Designing a minibinder against mitogen-activated protein kinase 1

The target is mitogen-activated protein kinase 1 from Viridiplantae.

Target sequence: MRRAAWVGPVGARGSAKNLDNQEKVAIKKIANAFDNVIDAKRTLREIMLLRHLGHENIVTIKDIIPPTHRDAFKDLYVVYELMDTDLHQIIRSPQPLSNDHSQYFLYQLLRGLKYIHSANILHRDLKPSNLLVNANCDLKICDFGLARTRCV

Starting binder: MLSEDQQEQLDSLIELLIEMFKKAAKGDKEEAAKILAKAAAILLKDVFGEDDETVKREVKKVLEALKKQ

All structures and binding effects described here are computed predictions, not measurements.

1. Should the binder swaps D5->S and L16->E be made, predicted recognition of the target will deteriorate. Binder D5, in a loop, rests on target L122, while L16 in helix 1 lies against target L109, K127, P128 and L131. The mutant cannot be placed reliably. Burying a charge in that largely nonpolar patch is a likely cost, though the swaps are not tested apart. The starting binder remains the best design so far.

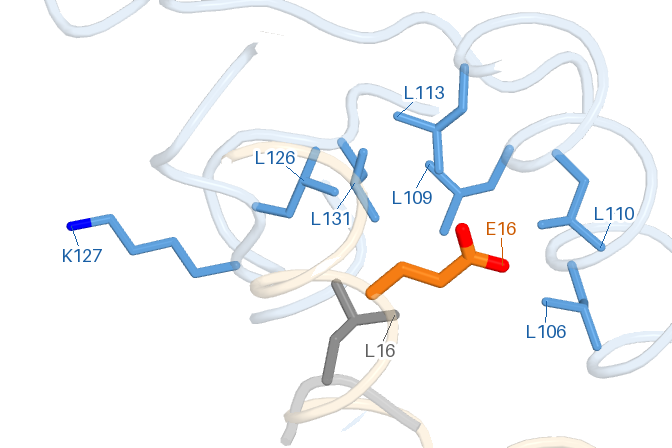
L16->E is overlaid on the earlier pose near target L109, K127 and L131, with the old side chain gray, the new one orange and target residues blue. Each close-up shows one of several predicted models, with close polar atoms joined by dashes; the text counts only contacts that most of the models share.

2. Note on L13->V, M20->S and I35->M: together they weaken predicted affinity. In helix 1, binder L13 grazes target L106, L109 and L110, and M20 meets target S102. In helix 2, I35 rests on target N99 and Q103. No dependable pose emerges, but shortening the helix 1 side chains plausibly removes useful nonpolar surface. The swaps are dropped.

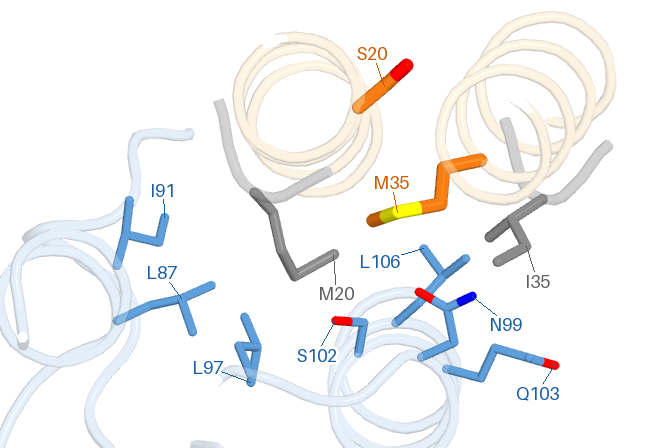
M20->S and I35->M are overlaid on the earlier pose beside target N99, S102 and Q103.

3. The expectation is that Q9->D, A25->G and F48->Y greatly strengthen binding. Binder Q9 in helix 1 only brushes the target, whereas D9 lies against target L122 and hydrogen-bonds to the backbone of target R124. A short carboxylate suits a backbone NH, which may explain the gain, although no swap is isolated. Loop residue 25 shifts its faint contact from target N99 to P96 and L97, and Y48 in helix 2 keeps the contact with target H117. This mutant becomes the best design so far.

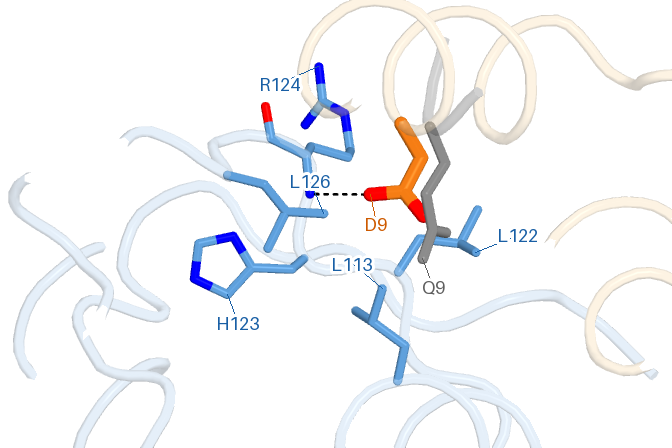
Q9->D is shown with target L122, H123 and R124.

4. Once L17->Q and E19->D are in the sequence, modelled affinity is far lower. Both sit in helix 1. Binder residue 17 skims target L106 before and after, while residue 19 moves from target P128 to I91. These contacts hardly explain so large a loss. Aspartate's poor helix propensity or the loss of leucine's bulk may unsettle the binder itself. Neither swap is kept.

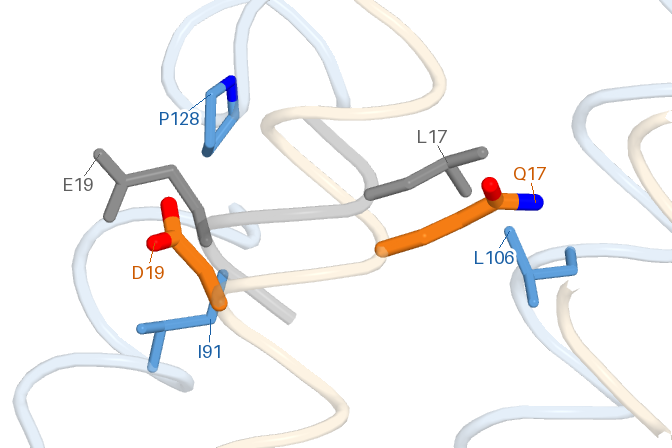
E19->D and L17->Q appear with target I91, L106 and P128.

5. Should D9->A, S12->K and I14->K be made, recognition is predicted to deteriorate sharply. Along helix 1, binder D9 bonds to the backbone of target R124, S12 touches target L126, and I14 has no lasting target contact. The mutant finds no trustworthy placement. Alanine cannot make aspartate's hydrogen bond, and a lysine at 12 may be repelled by target R124. The mutant is discarded.

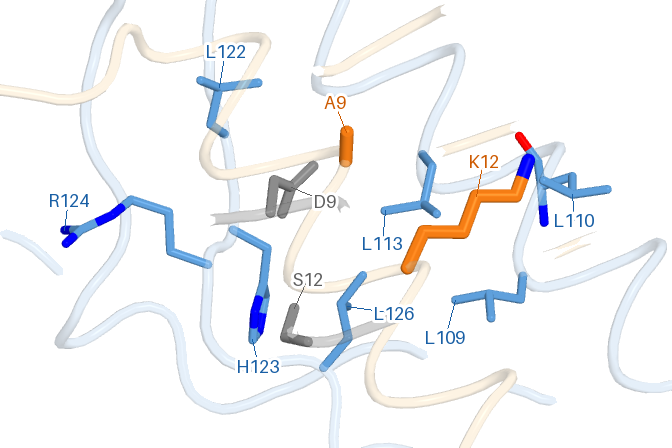
S12->K and D9->A are laid onto the earlier pose near target L122, R124 and L126.

6. Note on E8->K, D9->A and G25->A: they greatly weaken computed affinity. Binder E8 in helix 1 forms a salt bridge with target R124, whose backbone D9 also holds. Reversing one charge and deleting the other probably undoes this grip, though the new pose is too uncertain to show it. The loop swap merely restores the starting alanine. Mutant 3 stays ahead.

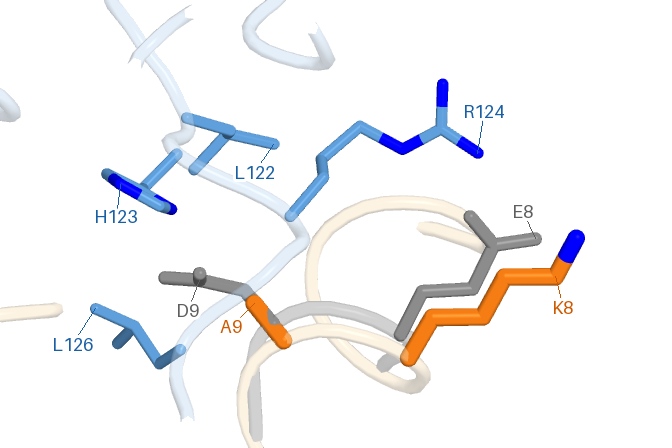
D9->A and E8->K are shown beside target L122, H123, R124 and L126.

7. The prediction is that Q6->E, M20->F and I42->V weaken binding severely. In the binder's opening loop, E6 keeps touching target L122 and adds a salt bridge to target R150. F20 reaches target L87, I91 and F105 but leaves L106, and V42 in helix 2 still meets target L110. Meanwhile binder K23 loses its hydrogen bond to the backbone of target I91, so the ring may gain its contacts at a neighbour's expense. The combination is dropped.

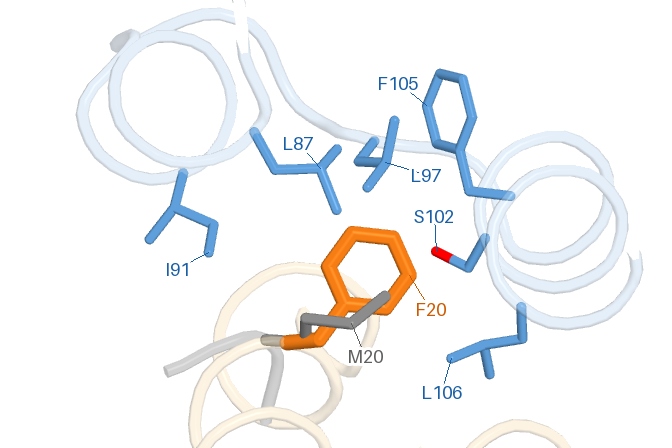
M20->F is shown among target L87, I91, L97, S102, F105 and L106.

8. With K23->P and A32->L in the sequence, expected affinity is much lower. Binder K23, late in helix 1, hydrogen-bonds to the backbone of target I91 and S93, and its own backbone pairs with that of target L97. A32 in helix 2 only grazes target N99. The mutant has no convincing pose. Proline lacks both lysine's amine and a backbone NH, and it distorts helices, making it the likelier culprit. Both swaps are set aside.

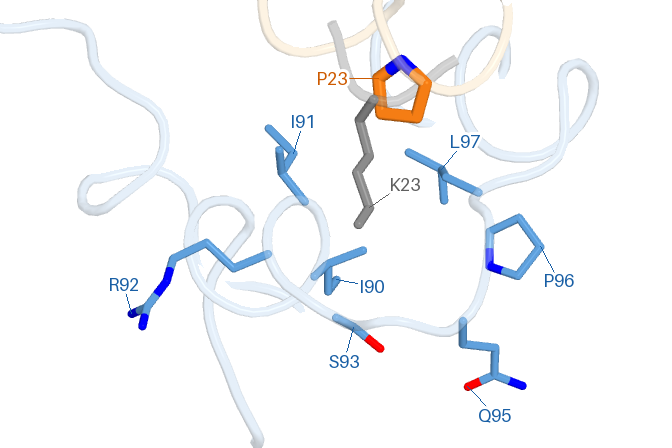
K23->P appears beside target I91, S93, P96 and L97.

9. Should S12->Q, I35->S and I42->Y be made, modelled recognition will deteriorate markedly. Binder S12 sits against target L126, I35 against target N99 and Q103, and I42 against target L110. The mutant's placement is unresolved, so crowding at 12 and 42 and lost packing at 35 are only possible explanations. None is carried forward.

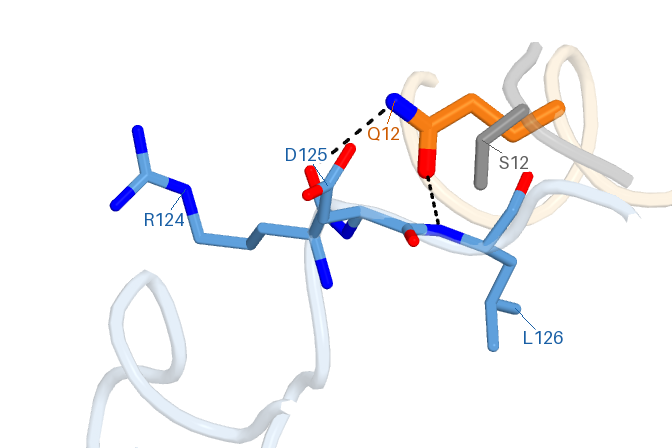
S12->Q is shown with target R124, D125 and L126.

10. Note on Q6->Y and I42->V: the pair improves predicted affinity. Binder Q6 rests on target L122, whereas Y6 only brushes target H117 and L122. V42 keeps isoleucine's contact with target L110. The benefit may be indirect, since binder D9 gains a hydrogen bond to the backbone of target H123 and contact with target L126, and L13 settles against target L113. I42->V also occurs in mutant 7, so valine alone guarantees no gain. This is now the best design so far.

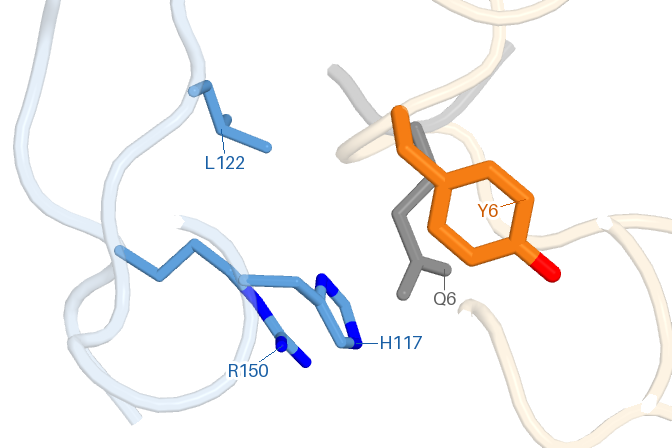
Q6->Y appears with target H117, L122 and R150.

11. The expectation is that E8->Y, K23->V and I35->F greatly weaken binding. Binder Y8 touches target R124 but cannot form the salt bridge. V23 retains contact with target I91 while losing lysine's hydrogen bonds, and F35 trades target N99 for L106. The whole binder shifts, plausibly because polar anchors at both ends of helix 1 are gone. The swaps are rejected.

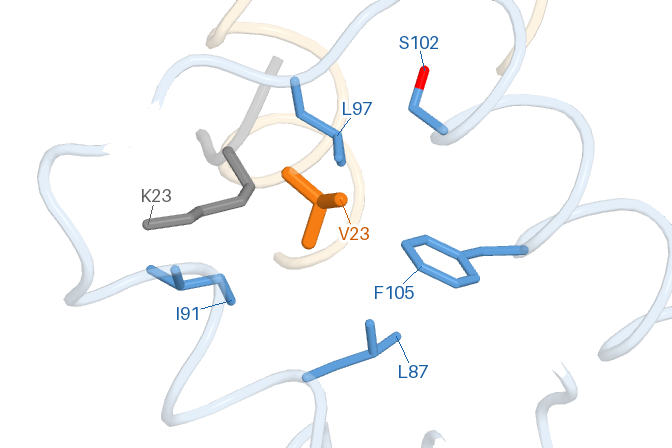
K23->V is shown near target I91 and L97, with the old binder laid onto the new pose.

12. Once D5->E and Y48->F are in place, computed affinity is far lower. Binder D5 touches target L122 and forms a salt bridge with target R150, while the longer E5 keeps only the former. F48 lies against target H117 just as tyrosine does. The lost bridge, the missing hydroxyl or both could be responsible. Mutant 10 stands.

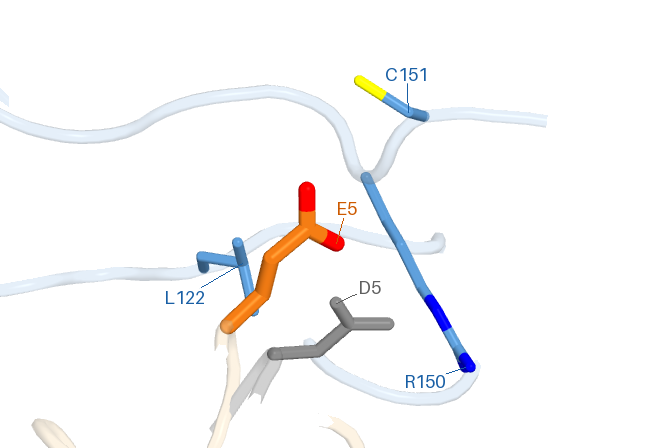
D5->E is shown with target L122, R150 and C151.

13. Should Y6->Q, M20->Y and V47->I be made, recognition is expected to deteriorate steeply. Binder M20 fits among target L97, S102 and L106, and V47 in helix 2 among target L113, K114 and H117. No reliable complex results. The larger side chains may overfill these sites, and the return to glutamine at 6 may give back the earlier gain. The mutant is dropped.

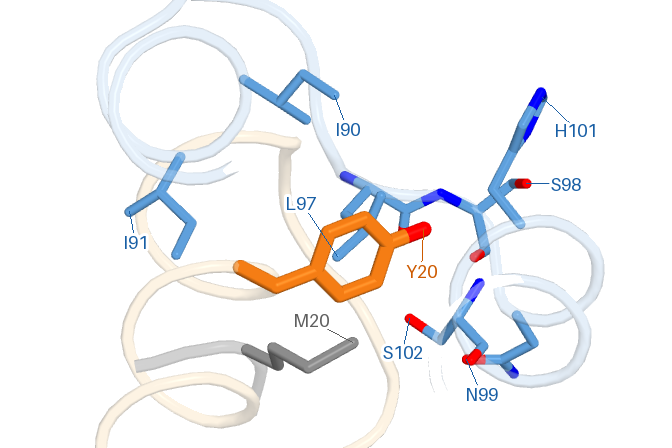
M20->Y is overlaid on the earlier pose near target I91, L97 and S102.

14. Note on E8->Y and I35->A: they weaken modelled affinity by a wide margin. Tyrosine again replaces the salt bridge to target R124 with simple contact, and the small A35 reaches target Q103 but no longer N99. Binder Y6 and D9 gain hydrogen bonds to target H117, but L13 leaves target L113 and L126. The new bonds apparently cannot repay the losses, and neither swap is kept.

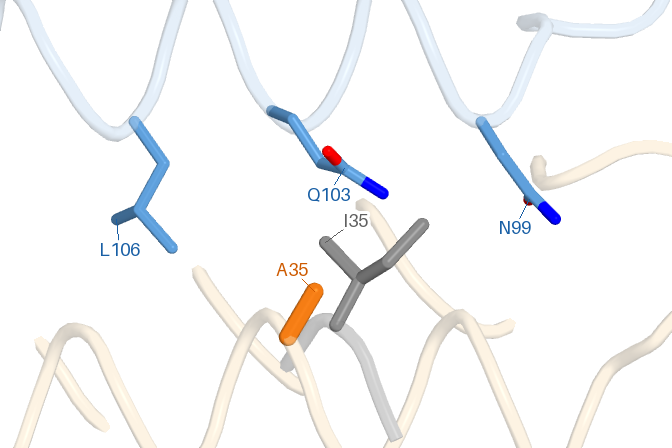
I35->A appears with target N99, Q103 and L106.

15. The prediction is that A39->L and Y48->F weaken binding substantially. In helix 2, binder residue 39 meets target L106 and residue 48 meets target H117 both before and after, so the contacts do not explain the loss. Leucine may be too bulky here. However, Y48->F is shared with mutant 12, which hints that the hydroxyl matters. The pair is discarded.

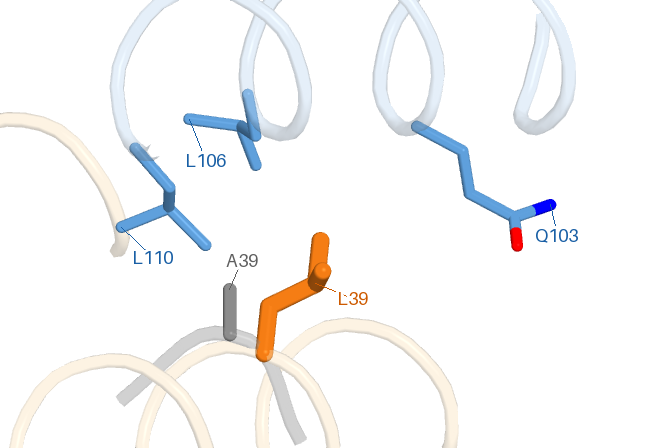
A39->L is shown beside target Q103, L106 and L110.

16. Once S12->M, L13->I and I35->H are in the sequence, predicted affinity is much lower. Binder M12 extends beyond target L126 to R124 and D125, and I13 adds target L109. H35 hydrogen-bonds to target Q103 but leaves N99. Elsewhere, binder K23 loses its backbone pairing with target L97, and D5 leaves target L122. The local gains may come at the cost of the overall fit, and the swaps are not kept.

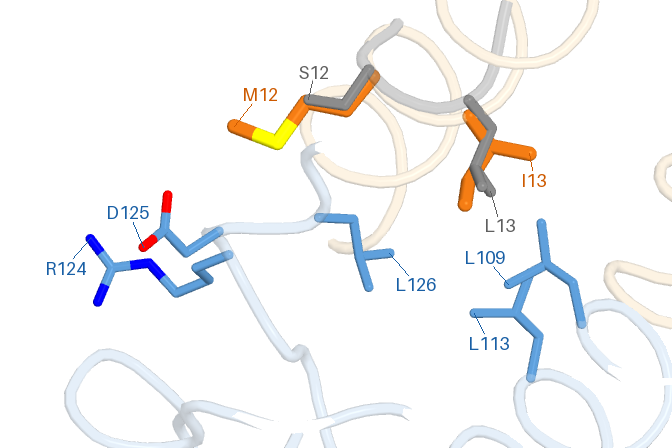
L13->I and S12->M appear with target L109, L113, R124, D125 and L126.

The best design overall is mutant 10, which carries Q6->Y, Q9->D, A25->G, I42->V and F48->Y. It has a confidently modelled interface and is predicted to bind far better than the start.

Final binder: MLSEDYQEDLDSLIELLIEMFKKAGKGDKEEAAKILAKAAAVLLKDVYGEDDETVKREVKKVLEALKKQ

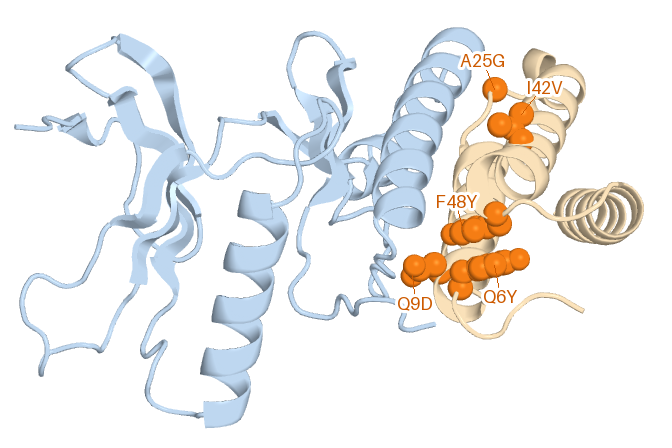
The final complex is shown with the target pale blue, the binder pale orange and the side chains that differ from the start as orange spheres.

The predictions favor polar anchors at both ends of binder helix 1, although every mutant combines swaps, so each single preference is an inference. At one end they favor acids: D5 pairs with target R150, E8 pairs with target R124, and D9 bonds to the backbone of target H123 and R124. At the other end they favor lysine at 23, which holds the backbone of target I91, S93 and L97.

Between the anchors, the predictions favor a small S12 and nonpolar, non-aromatic L13, L16 and M20 against the target's leucine-rich surface. On helix 2 they favor I35 at target N99 and Q103, a small A39 at target L106, V42 and L43 at target L110, and V47 and Y48 at target H117. They argue against removing or reversing the acidic charges, replacing K23 or I35, putting a charge at 16 or a ring at 20, and adding bulk that wins new contacts while loosening the anchors.